Interviewer: The target is the UPF0231 protein in the hemN 3' region, from Mannheimia haemolytica: MEYQFTHSIHGVVAKCSMDHEAFARWLNAEITENPSQLAPIFAEIEKCRAAFPNHYECVFEGREYSLYFDYDEVMAKANNLDAAFDDEEMEEGFQFYNEESIAFCGLDDFEKFLKAYQHFVQTYH

The starting antibody Fv, numbered sequentially along each chain, is: VH: QITLKESGPTLVKPTQTLTLTCTFSGFSLTELYVEDSWIRQPPGKALEWLASIIHKLLKNYNPSLKSRLTVTKDTSKNQVVLTMTNMDPVDTATYYCARRSKDGFEYWGQGTLVTVSS VL: DIQMTQSPSSLSTSVGDRVTITCRASQDIKKYLAWYQQKPGKAPKLLIYDASSLYSGVASRFSGSGSGTDFTFTISSLQPEDVATYFCQQLRTSPPTFGQGTKLEIK

Here is the predicted structure of the unmutated complex.
């Protein structure tokens, strides 16, 4: 997963590589206006790692995007895959996905992404 | 050419666990956003959707059967596996694997008949 | 769950006749309905999606119409190879559900 952070008139904007755009959209929608929400996410990452080999899954529900992870993998998913743009979307269980609405990565890569964001925010304000 | 093939036991006893494997050829399960499903048909009855999987973090189950079903995906083997616990004679059916698109279930395996009897 | 009710349950008609099968959903499914053909011992074959769109490679004598809760599947001129069971399926809400089927036979 490749990413960059920039300043805009509305604050920090994240971009991710093509197959990972949903992670950037999640960060921009759910975190950039309230970075304090990262602390509980880091805590749950450590909890998921400590639970291995036992099954433990975590969900962070956002307004527009939700985050799902276990001990080694992460999914970012739009809450309403087509509803923000079209009222004719299929409902739960019969959704059609695209690169902007869903993404997957390893938990270690996701944690690096979040730490890179924190470093950028702390260094460049 | 895309093909799907179901494999597993054709006869199970009541209370046993059924394990069925769907093997894919002509494409890879490592492609993102590929949704694969299990659907069954009792003799002479309607099709019933059981489960689907895109990723280990993105699975869906028929709510009426959820406690009995587990679906997994092994991309290294191009396989999707269904496990169904506590089999009963009413579970006698032809079991299909199928691939879904926005249009519906475009690709189907040939199906495997599973008979549950003592 | 959304119930799909097909009518008739069976139909016997002659080669060249127009065939009409209906499907009713217990809730609004907009256009998200598919029609399948299934021959004995075979897997279903997708014919129609989005209520009225013909799937690639399917003969033009097959058509579908409707939206909301009431849907119709039509074979304009029955051919001998069309002897099969036909199913509707809703694709709007999980779980996706199927109609009971209509068995089509030739007199």

Designer: Every structure and binding outcome here is computed rather than measured.

Interviewer: Does the heavy K56G/light R92K variant bind less or more avidly than the start?

Designer: Far less avidly, by prediction. Heavy Lys56 in CDR-H2 forms salt bridges with target Asp70 and Asp72, while light Arg92 in CDR-L3 only grazes the target. The variant has no reliable pose. Losing the bridges is the likelier cause, but this round cannot separate the edits.

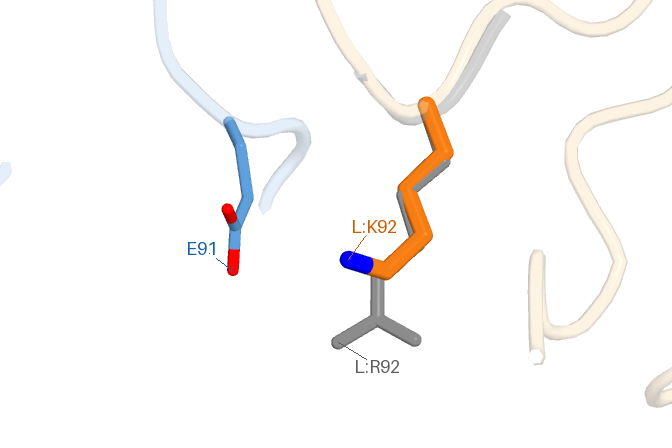
Light R92K is overlaid on the parent pose near target Glu91, with the old side chain gray, the new one orange and the target blue. Dashes in these pictures mark polar contacts in a single prediction; the text counts only contacts that most of the models share.

Interviewer: Give a verdict on heavy L58T: tighter, looser or the same?

Designer: Much looser, as modelled. Heavy Leu58 in CDR-H2 rests against target Met75 and Tyr97. Threonine may be too short and polar for that patch, though the variant cannot be placed with confidence.

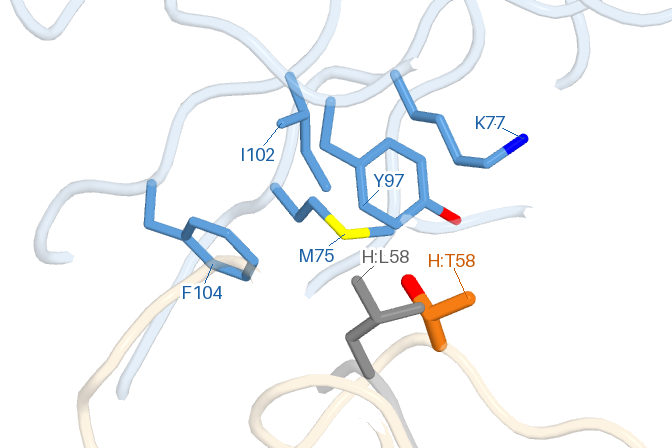
Heavy L58T is shown with target Met75, Lys77, Tyr97, Ile102 and Phe104.

Interviewer: Is binding preserved, improved or reduced following heavy E35Y?

Designer: Predicted binding is improved. Heavy Glu35 in CDR-H1 hardly reaches target Gln95, whereas tyrosine hydrogen-bonds to the backbone of target Gly93 and Gln95. Its reach and donor hydroxyl probably suit this loop, although packing also shifts elsewhere. This becomes the parent sequence.

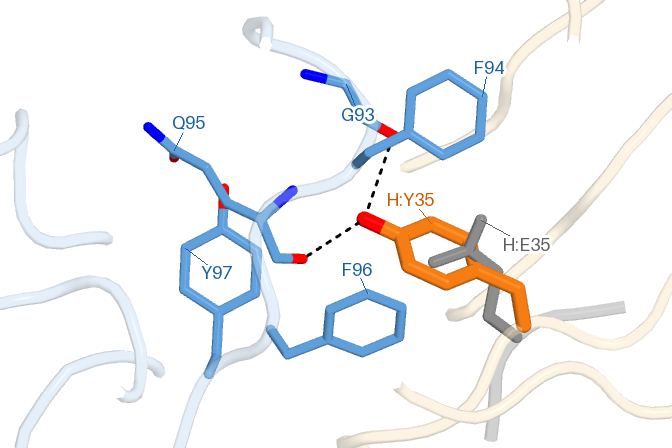
Heavy E35Y is shown beside target Gly93 through Tyr97.

Interviewer: What does light Y32H do to affinity?

Designer: It leaves computed affinity about the same. Light Tyr32 in CDR-L1 hydrogen-bonds to target Asp87 and touches target Met90, while histidine just brushes target Glu89. Those tyrosine contacts seem dispensable, but the parent sequence stays.

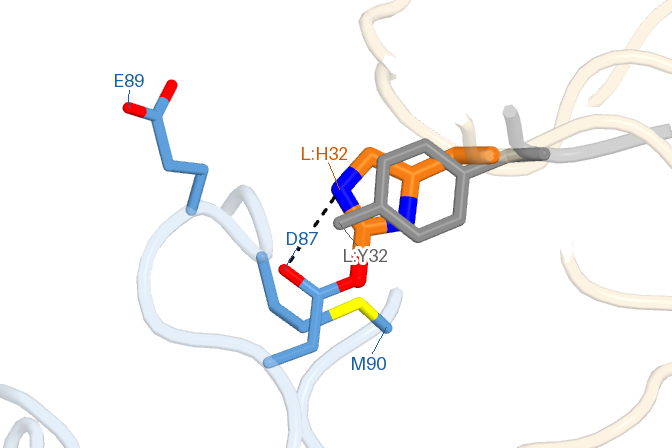
Light Y32H is shown with target Asp87, Glu89 and Met90.

Interviewer: Is heavy R100M/light T93I worth it?

Designer: Probably, yes; a gain is predicted. Heavy Arg100 in CDR-H3 contacts target Phe94, and methionine reaches both Phe94 and Phe96. In CDR-L3, light Thr93 leans on target Glu91, which isoleucine only skims. An uncharged, flexible side chain plausibly suits the two aromatic rings, but neither edit is tested alone. Both join the parent sequence.

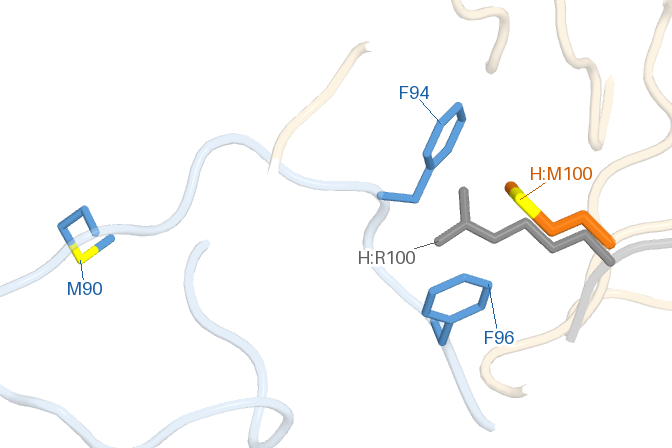
Heavy R100M is shown with target Met90, Phe94 and Phe96.

Interviewer: Does heavy Y35F bind less or more avidly than the parent sequence?

Designer: Less avidly, the prediction says. Heavy Tyr35 now lies against target Phe94 and Phe96 and hydrogen-bonds to the target's Gln95 backbone. Phenylalanine keeps only the Phe96 contact, suggesting that the hydroxyl helps anchor the ring. Tyrosine stays.

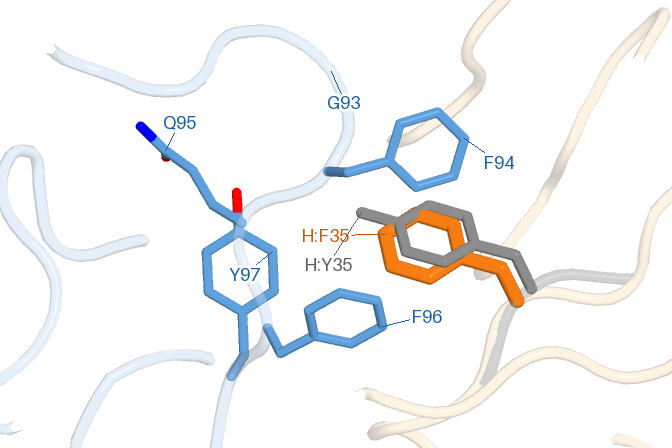
Heavy Y35F is shown beside target Gly93 through Tyr97.

Interviewer: Your verdict on heavy L57I/S101T?

Designer: Far looser predicted binding. Heavy Leu57 in CDR-H2 nestles among target Phe69, Asp70, Glu73, Val74 and Met75, while heavy Ser101 in CDR-H3 scarcely meets target Phe96. Isoleucine branches closer to the backbone and may spoil the leucine's fit, but with paired edits and no dependable pose, that is tentative.

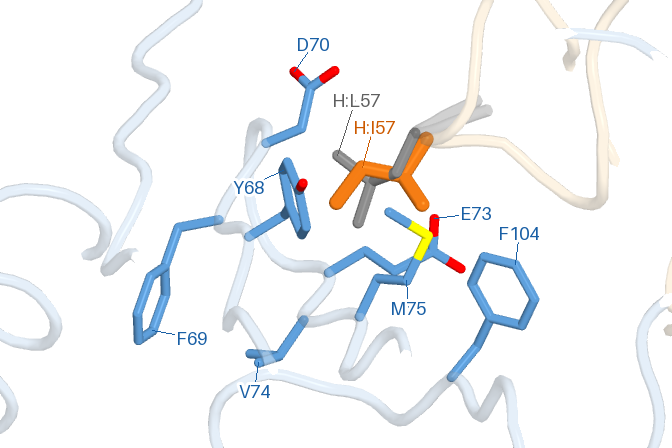
Heavy L57I is shown with target residues including Phe69, Asp70, Glu73, Val74 and Met75.

Interviewer: Is binding preserved, improved or reduced with heavy Y35H/L57Y?

Designer: Greatly reduced, as computed, with no trustworthy pose. Histidine may fall short of the backbone bond that heavy Tyr35 makes to target Gln95, and tyrosine may crowd the site of heavy Leu57. Either or both could be responsible.

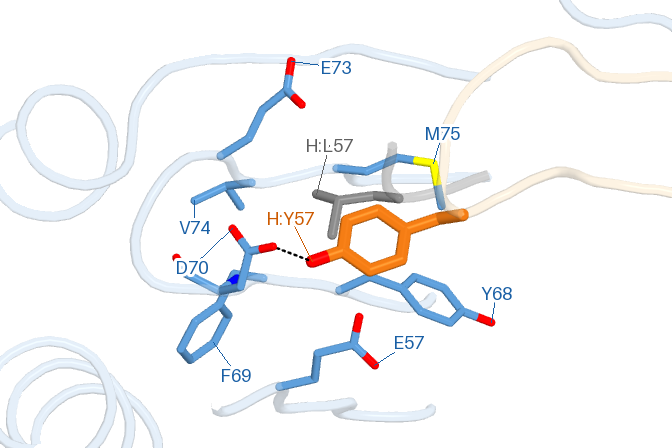
Heavy L57Y is shown with target residues including Glu57, Tyr68, Phe69 and Met75.

Interviewer: What does light S94H do to affinity?

Designer: Little change is expected. Light Ser94 in CDR-L3 shares a backbone-to-backbone hydrogen bond with target Glu92. Histidine bonds to the backbone of target Glu92 and Phe94 and packs along that stretch, but light Arg92 loses its salt bridge to target Glu91. These changes may cancel, and the edit is not kept.

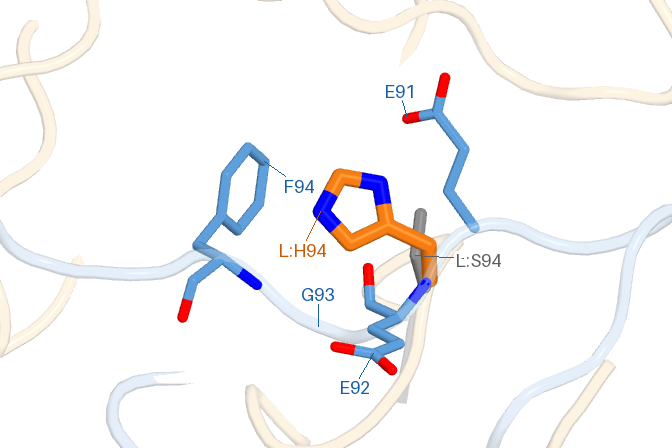
Light S94H is shown beside target Glu91 through Phe94.

Interviewer: Would heavy I54L/L58I be worthwhile?

Designer: Probably not; binding is predicted to fall sharply. In CDR-H2, leucine at heavy 54 keeps target Phe104 and adds Tyr97, and isoleucine at heavy 58 retains target Met75 and Tyr97. However, neighboring heavy Leu57 loses target Glu73 and Val74. Altered branching may unsettle the loop, since the edited residues' own contacts don't explain the drop.

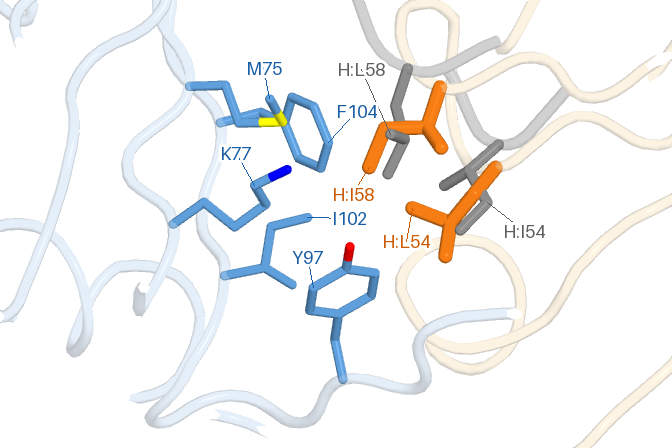
Heavy I54L/L58I is shown with target Met75, Lys77, Tyr97, Ile102 and Phe104.

Interviewer: Does heavy L32Y/H55R bind less or more avidly?

Designer: Much less avidly, as modelled. Heavy Leu32 in CDR-H1 sits against target Phe104, which tyrosine hardly touches. In CDR-H2, arginine replaces the hydrogen bond from heavy His55 to target Glu73 with a salt bridge. But the pose shifts and heavy Tyr35 loses its backbone bond, so the bulkier pair may disturb more than it adds.

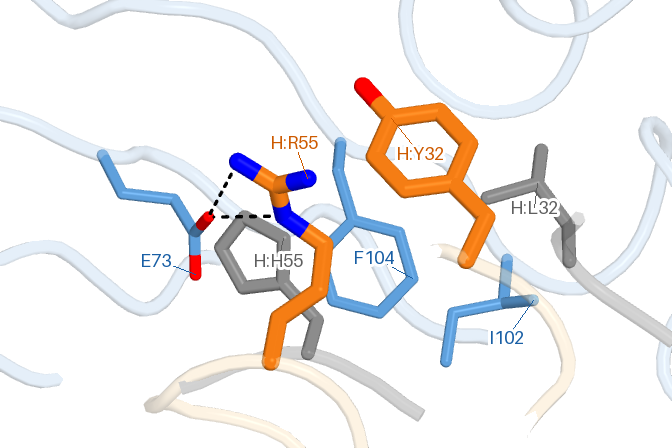
Heavy L32Y/H55R is shown with target Glu73, Ile102 and Phe104.

Interviewer: Heavy L57V: tighter, looser or the same?

Designer: Far looser by prediction, and no convincing pose emerges. This edit isolates heavy Leu57. Shorter, beta-branched valine probably cannot fill the space leucine occupies by target Phe69, Val74 and Met75.

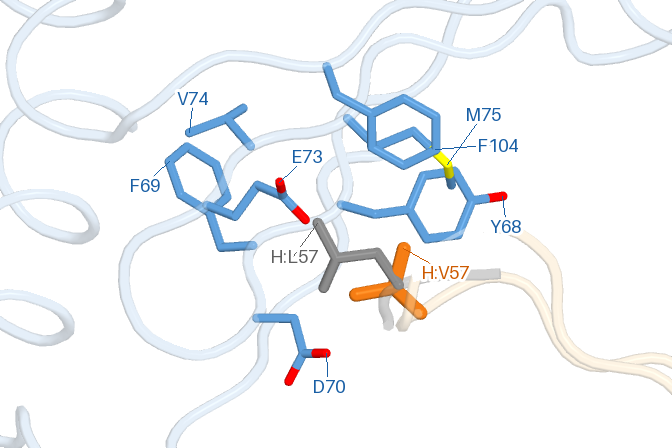
Heavy L57V is shown with target residues including Phe69, Glu73, Val74 and Met75.

Interviewer: Does heavy K56T preserve, improve or reduce binding?

Designer: A steep reduction is predicted, with the pose uncertain. Like glycine earlier, threonine lacks the length and charge that let heavy Lys56 pair with target Asp70 and Asp72, which points to those bridges as an anchor.

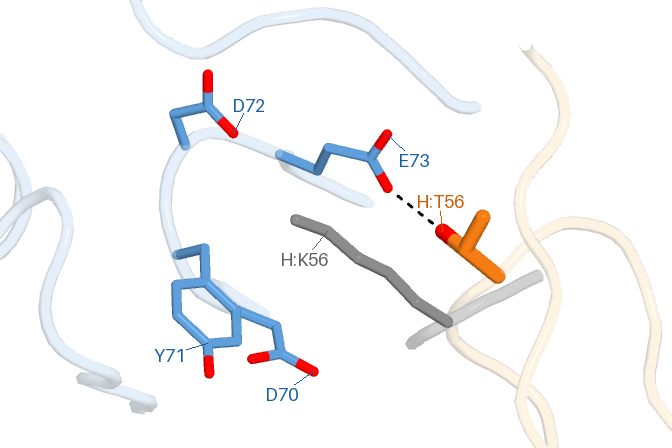
Heavy K56T is shown beside target Asp70 through Glu73.

Interviewer: What does light S94K do to affinity?

Designer: It raises predicted affinity, and the edit is kept. Lysine retains serine's backbone bond to target Glu92 and adds packing against target Gly93 and Phe94. Light Leu91 also gains target Phe94, while light Arg92 loses its bridge to target Glu91. Histidine packs here too without a gain, so lysine's charge near this acidic stretch may matter, though it makes no modelled salt bridge.

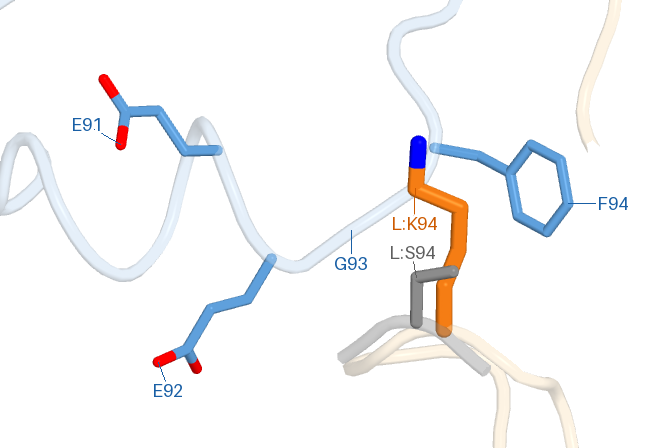
Light S94K is shown beside target Glu91 through Phe94.

Interviewer: Which design ranks best overall?

Designer: Heavy E35Y/R100M with light T93I/S94K, which has a confidently modelled interface and is predicted to bind far better than the start: VH: QITLKESGPTLVKPTQTLTLTCTFSGFSLTELYVYDSWIRQPPGKALEWLASIIHKLLKNYNPSLKSRLTVTKDTSKNQVVLTMTNMDPVDTATYYCARMSKDGFEYWGQGTLVTVSS VL: DIQMTQSPSSLSTSVGDRVTITCRASQDIKKYLAWYQQKPGKAPKLLIYDASSLYSGVASRFSGSGSGTDFTFTISSLQPEDVATYFCQQLRIKPPTFGQGTKLEIK

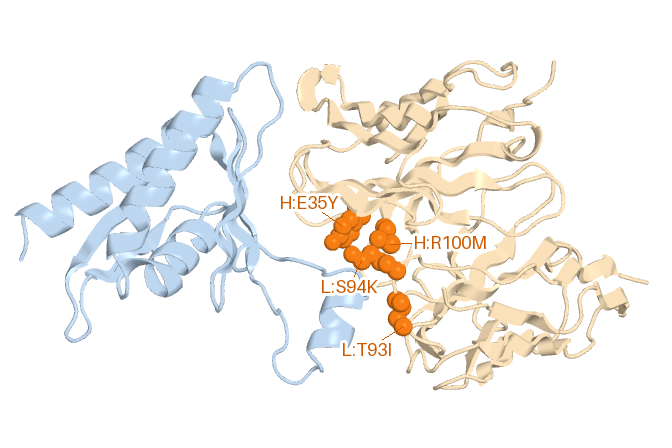
The whole complex shows the target in pale blue and the binder in pale orange, with side chains that differ from the start as orange spheres.

Interviewer: What does this target want from a binder?

Designer: The predictions favor two anchors. One is CDR-H2, with a positive heavy Lys56 facing target Asp70 and Asp72, and leucines at heavy 57 and 58 around target Met75. The other surrounds target Phe94 and Phe96, with heavy Tyr35 supplying a ring and a hydroxyl, and light Lys94 lying along the loop. Hydrophobic heavy Met100 fits there too, though its gain is shared with light Ile93.

They disfavor short, neutral residues at heavy 56, beta-branched ones at heavy 57 or 58, losing the hydroxyl at heavy 35, and enlarging heavy 32 and 55 together.